Designing a helical minibinder against YfcL

A phenylalanine lay among the helices of the binding site on YfcL, an Alteromonadaceae protein, with its ring open to contact from a partner. The partner studied here was a 92-residue minibinder. All structures and binding effects below were predicted by computation, and none was measured.

Target sequence: MQHQDTQQNQEPHQAFEALVDTIQNKFDGVVEHGTDQELFIAGYLSGHFSLVVSQCQLQGEETAAALNTQMLASLDKAFADGELEEPDQQQVKAFWAACIQ

Starting binder sequence: MEKKKKKKKGKKSKEEEEEAEKQVKKLLKKVEKIAKNFDRQLEELIEEIKKEGSEQIEKHIIEMYEQFDKHADKFEKKIKAAIEELEEIKKQ

That phenylalanine was target F40. The binder's first helix ran from target D36, past F40, Y44 and H48, to L51 and L58. Its second helix returned alongside, meeting target S50, G43, V31 and L39. Every mutation was made in the binder, and each mutant was compared with the baseline, the best design up to that point.

1. E44D with K78R was predicted to be tolerated, and the baseline stayed unchanged. On helix 1, the shorter D44 still touched target L51 but lost the salt bridge to target K77. On helix 2, R78 kept lysine's contacts with target D36 and L39 and added hydrogen bonds to the backbone of target G34 and T35. Either both changes were minor, or they offset each other.

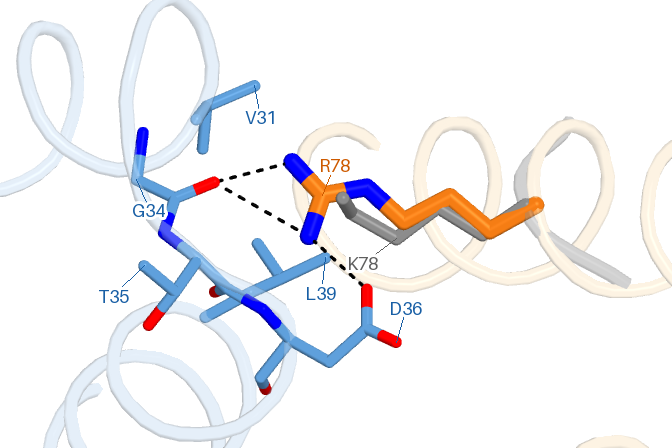
K78R beside target G34, T35, D36 and L39, with the old side chain in gray, the new one in orange and target residues in blue. The close-ups each come from a single predicted structure, whose polar contacts are dashed; the text goes by what most predictions agree on, which may be fewer bonds.

2. The calculation strongly disfavored K30E with L45V. K30 had hydrogen-bonded to target Q37 and lain against F40, while L45, farther along helix 1, had touched target L51. The mutant could not be placed reliably on the target. Repulsion between glutamate and target D36, or valine's short reach and poor helix propensity, could have been responsible.

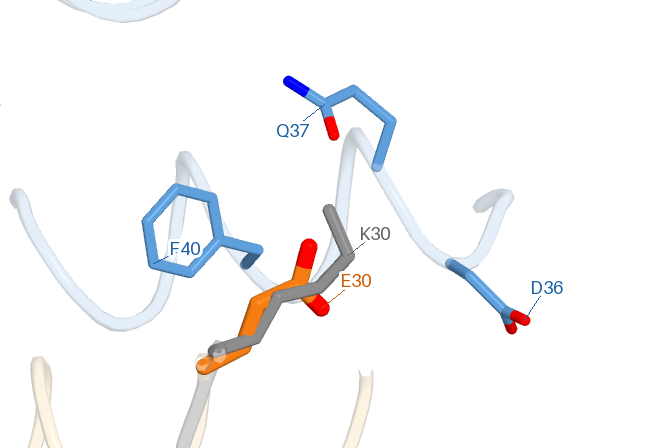
K30E with target D36, Q37 and F40.

3. F38Y ranked much worse. F38, on helix 1, had made no consistent target contact, whereas tyrosine hydrogen-bonded to target S46 and touched G47. Elsewhere, new hydrogen bonds formed, but binder E48 lost its bond to target Q59, and binder H60 lost its bond to target S54 and its contact with L58. The cost may have come from this rearrangement, although the contacts did not settle it.

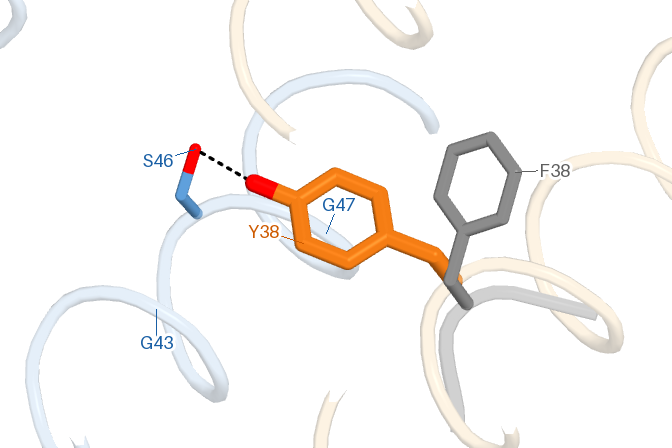
F38Y with target G43, S46 and G47.

4. H71W was predicted to be severely damaging. H71, on helix 2, had rested on target V31, L39, A42 and G43, with a hydrogen bond to the G43 backbone. Tryptophan gave up that bond, made one to target S46 and reached target F27 and V30 as well. The broader contact did not explain the result; the double ring may have been too bulky to sit comfortably.

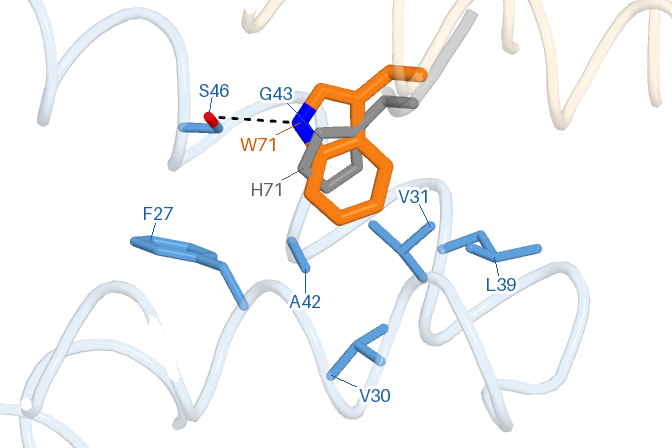
H71W among target F27, V30, V31, L39, A42, G43 and S46.

5. I34M with M64E ranked far below the baseline. I34, on helix 1, had covered target F40 and G43, but methionine retained only G43. On helix 2, M64 had met target S50 and L51, whereas glutamate met G47 and S50. Binder E48 and H60 also lost their original hydrogen bonds. Poorer nonpolar packing at either position, or a partly buried charge at 64, could have contributed.

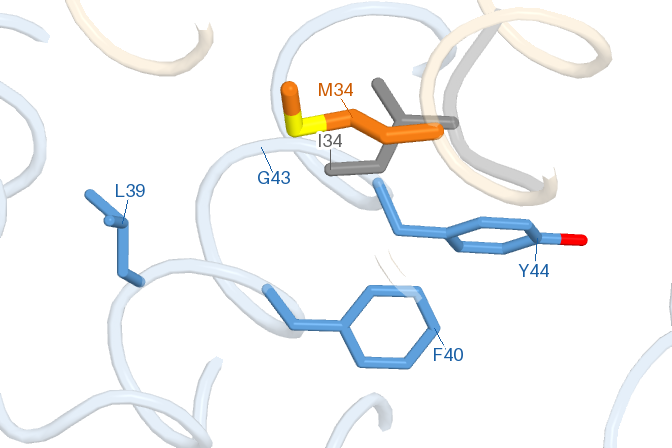
I34M with target L39, F40, G43 and Y44.

6. I34Q was heavily disfavored by the calculation. Glutamine stayed against target F40 but left G43, and binder N37 lost its hydrogen bonds to target Y44 and H48. Glycine has no side chain and leaves a hollow on a helix surface, which branched, nonpolar isoleucine probably covered better than a flexible amide could.

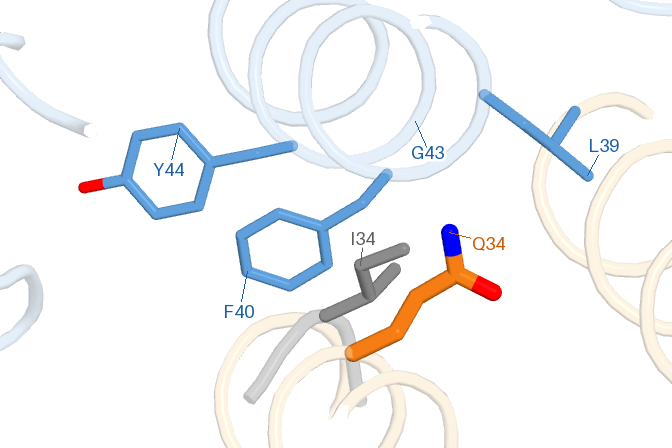
I34Q with target L39, F40, G43 and Y44.

7. K30Y was predicted to be advantageous and became the baseline. Tyrosine preserved lysine's hydrogen bond to target Q37 and its contact with F40, while adding packing against target D36 and Q37. Binder Q67 also came against target Q24. The likely benefit was a broad, rigid ring that covered more surface and still offered a hydrogen-bonding group.

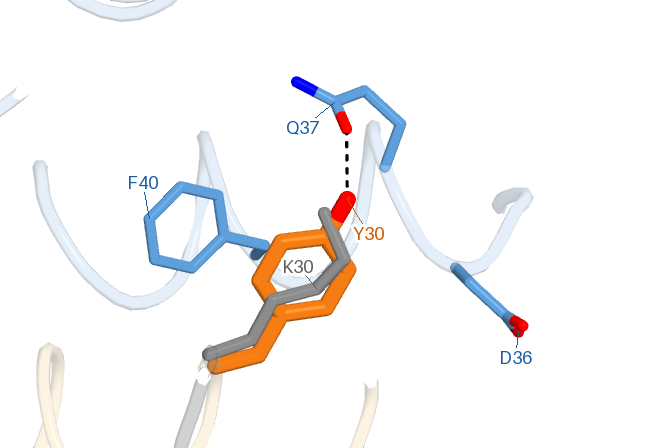
K30Y with target D36, Q37 and F40.

8. H71E ranked far worse than the new baseline. Histidine had occupied the patch formed by target V31, L39, A42 and G43; with glutamate, no dependable binding arrangement emerged. Burying a carboxylate on this nonpolar surface would strip away its water with little compensation, a plausible cause of the drop.

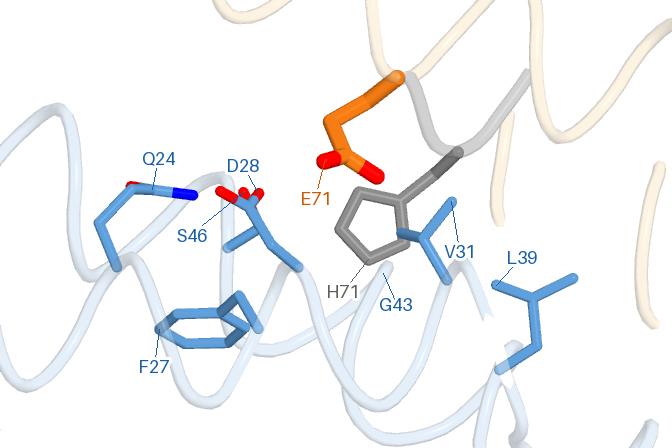
H71E, laid onto the earlier design's pose, with target F27, V31, L39 and G43.

9. F38Y, now made alongside Y30, was predicted to be tolerated and was not carried forward. Tyrosine again supplied a hydrogen bond to target S46 that phenylalanine lacked, and it touched S46 and G47. This time the other contacts held. Its effect thus appeared to depend on the surrounding design, and in neither setting did the added bond bring an improvement.

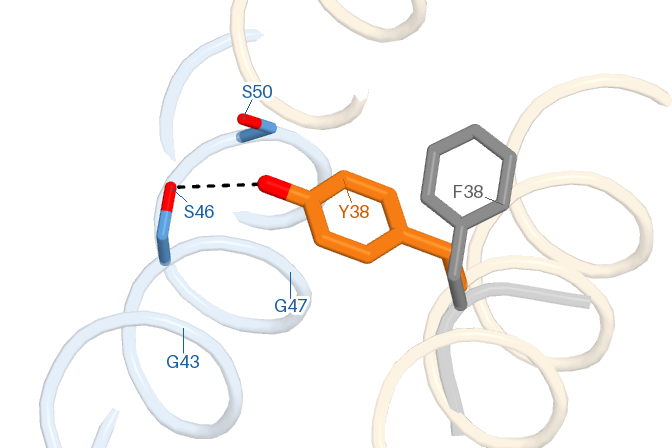
F38Y with target G43, S46, G47 and S50.

10. The calculation weighed heavily against H60V with K78R. H60, on helix 2, had hydrogen-bonded to target S54 and lain against S54, Q57 and L58. Valine only touched S54, and binder E48 lost its bond to target Q59. R78 made the same contacts as in the tolerated mutant 1, so suspicion fell on the small, nonpolar valine, although H60V was not tested alone.

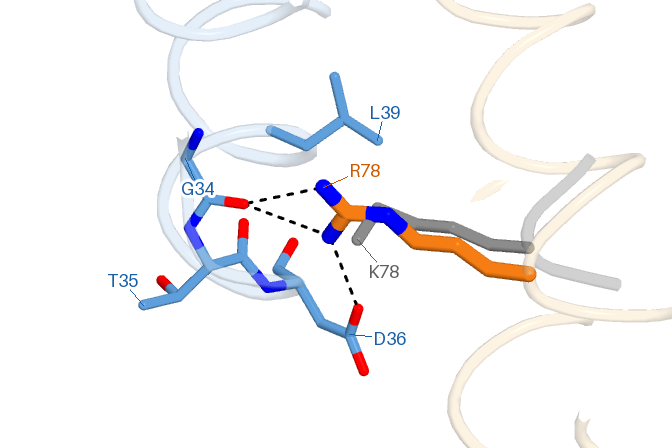
K78R with target G34, T35, D36 and L39.

11. N37S ranked about level with the baseline, which was retained. N37, on helix 1, had hydrogen-bonded to target H48 and the backbone of target Y44. Serine lost both bonds but still touched Y44. Those bonds apparently contributed little overall, perhaps because water could satisfy the same groups.

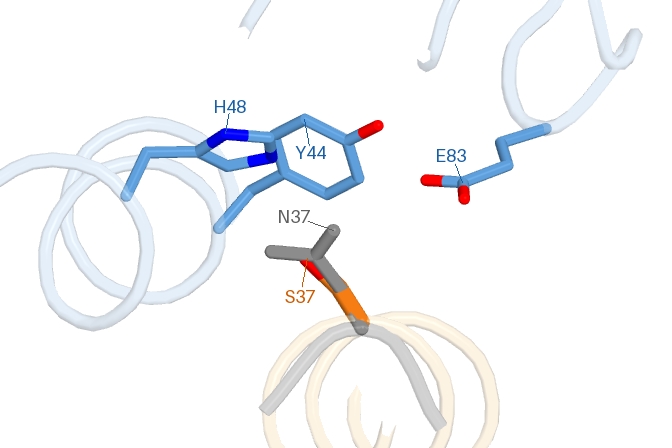
N37S with target Y44, H48 and E83.

12. For L27I, the predicted damage was large. L27, on helix 1, had rested against target D36, which isoleucine only grazed. Farther away, binder E48 and H60 switched hydrogen-bond partners, and binder E44 lost its salt bridge to target K77. Moving the side-chain branch closer to the backbone may have altered how the whole helix sat.

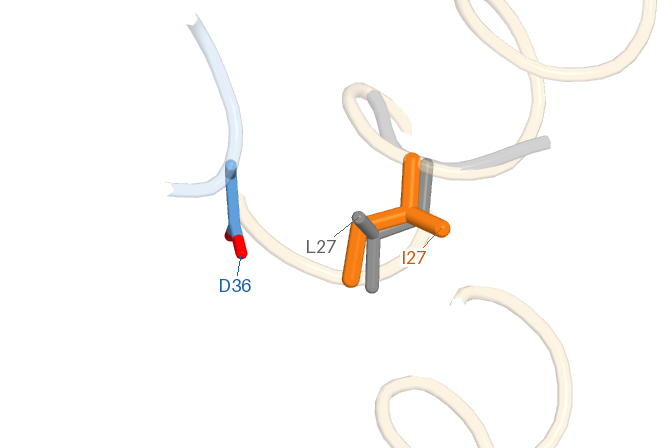
L27I beside target D36.

13. L27F with F75Y was strongly disfavored by the calculation. F27 still met target D36, and Y75, on helix 2, kept phenylalanine's packing on target L39 and F40 while adding a hydrogen bond to the F40 backbone. However, binder Q23 and Y30 lost their contacts with target D36, and binder E48 lost its bond to target Q59. Either larger side chain might have crowded this end of the interface.

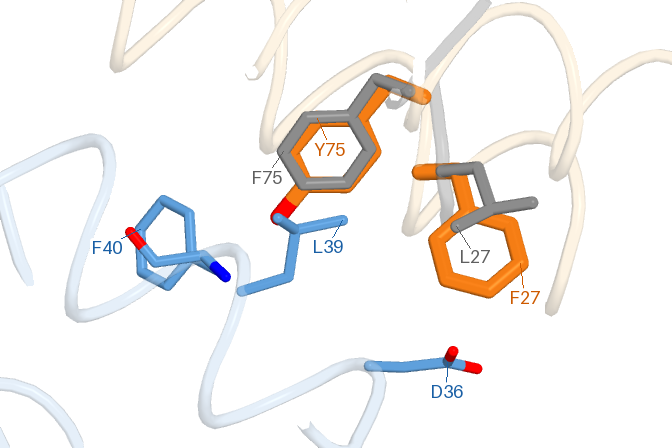
L27F and F75Y with target D36, L39 and F40.

14. I34A ranked much worse. Isoleucine had covered target F40 and G43, and the alanine mutant had no reliable predicted placement. A methyl group was probably too small to fill that space. Together with I34Q, this suggested that the position needed both bulk and nonpolar character.

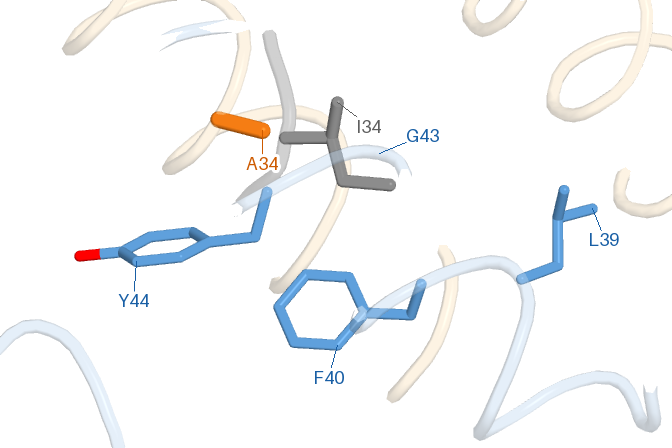
I34A with target L39, F40, G43 and Y44.

15. F75R with K78E was predicted to be highly damaging. F75 had packed against target L39 and F40, and K78 had formed a salt bridge with target D36. The mutant yielded no trustworthy complex. It put a positive charge on a nonpolar patch and a negative charge beside an aspartate, and either might have been enough.

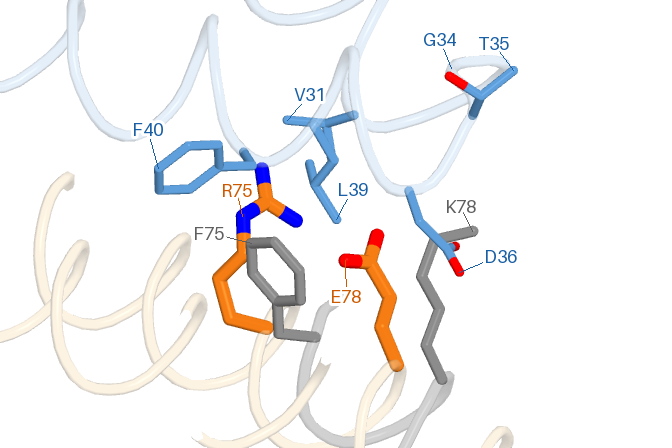
F75R and K78E, laid onto the earlier design's pose, with target D36, L39 and F40.

16. Q67K with H71F was favored by the calculation, and both mutations entered the baseline. On helix 2, K67 still touched target Q24 but lacked glutamine's hydrogen bond to it. F71 kept histidine's contacts with target V31, L39, A42 and G43 and extended to F27 and S46. Binder M64 shifted from target L51 to G47. A single nonpolar ring plausibly suited the patch better than charged glutamate or bulky tryptophan, but the gain could be credited only to the pair.

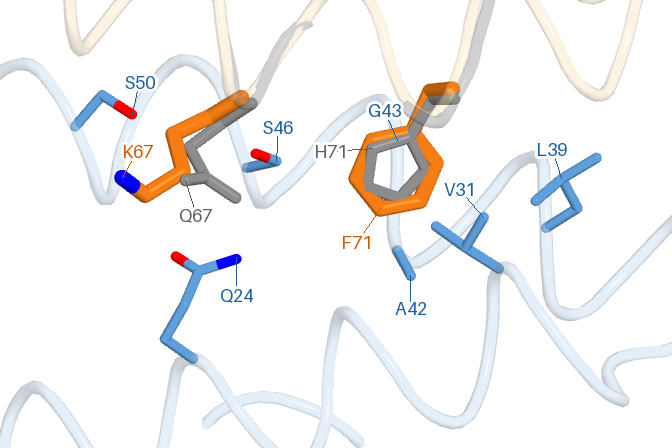
Q67K and H71F with target Q24, V31, L39, A42, G43 and S46.

17. M64L ranked far worse than this baseline. Methionine had lain against target G47 and S50, but leucine made only glancing contact. Binder I34 also left target Y44, and binder E48 left target Q55 and Q59. Since the glutamate-containing mutant 5 had also fared poorly, this shallow surface seemed to prefer a long, flexible, uncharged side chain.

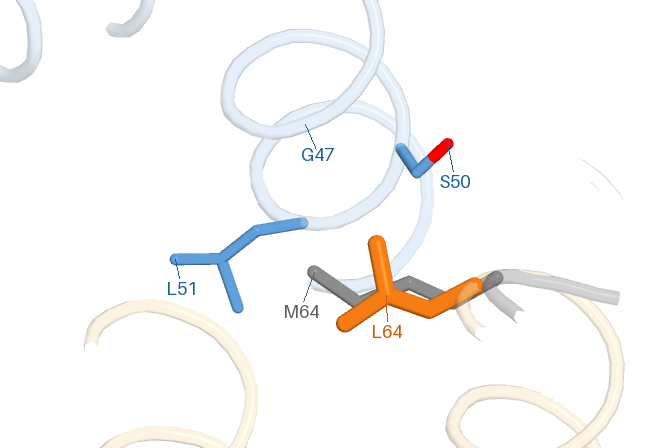
M64L with target G47, S50 and L51.

18. The calculation strongly disfavored L45S. Leucine had packed against target L51, which serine scarcely reached. Binder Q41 lost L51 too, binder I34 left target Y44, and binder Y30 lost its hydrogen bond to target Q37. The leucine-to-leucine contact probably helped seat helix 1, consistent with the poor result for mutant 2, which included L45V.

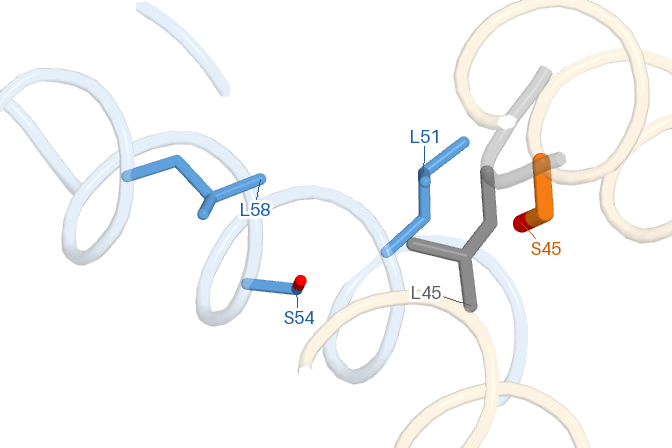
L45S with target L51, S54 and L58.

The best design overall was mutant 16, carrying K30Y, Q67K and H71F. It ranked better than the starting design, and its interface was predicted with confidence.

Final binder sequence: MEKKKKKKKGKKSKEEEEEAEKQVKKLLKYVEKIAKNFDRQLEELIEEIKKEGSEQIEKHIIEMYEKFDKFADKFEKKIKAAIEELEEIKKQ

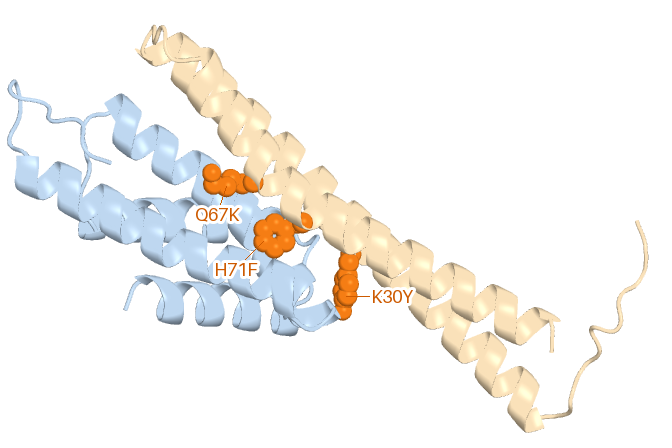
The whole final complex, with the target in pale blue, the binder in pale orange and the side chains that differ from the start as orange spheres.

For this target, the predictions favored closely fitted, largely nonpolar side chains. On binder helix 1, these were leucine at 27 against target D36, tyrosine at 30 over target Q37 and F40, isoleucine at 34 over target F40 and G43, and leucine at 45 against target L51. On helix 2, they were methionine at 64 against target G47 and S50 and phenylalanine at 71, introduced with K67, on the patch around target V31, L39 and A42. Judging only from paired mutations, the predictions also favored keeping binder F75 on target L39 and F40, binder H60 near target S54, and a positive charge at 78 beside target D36. Positions 37 and 44 appeared more forgiving.

The calculations argued against shrinking position 34 or 45, making 34 polar, placing a charge or tryptophan at 71, and even conservative-looking swaps at 27 and 64. Added hydrogen bonds alone were a poor guide to predicted binding; the favored designs kept the nonpolar patches covered with side chains of matching size and shape.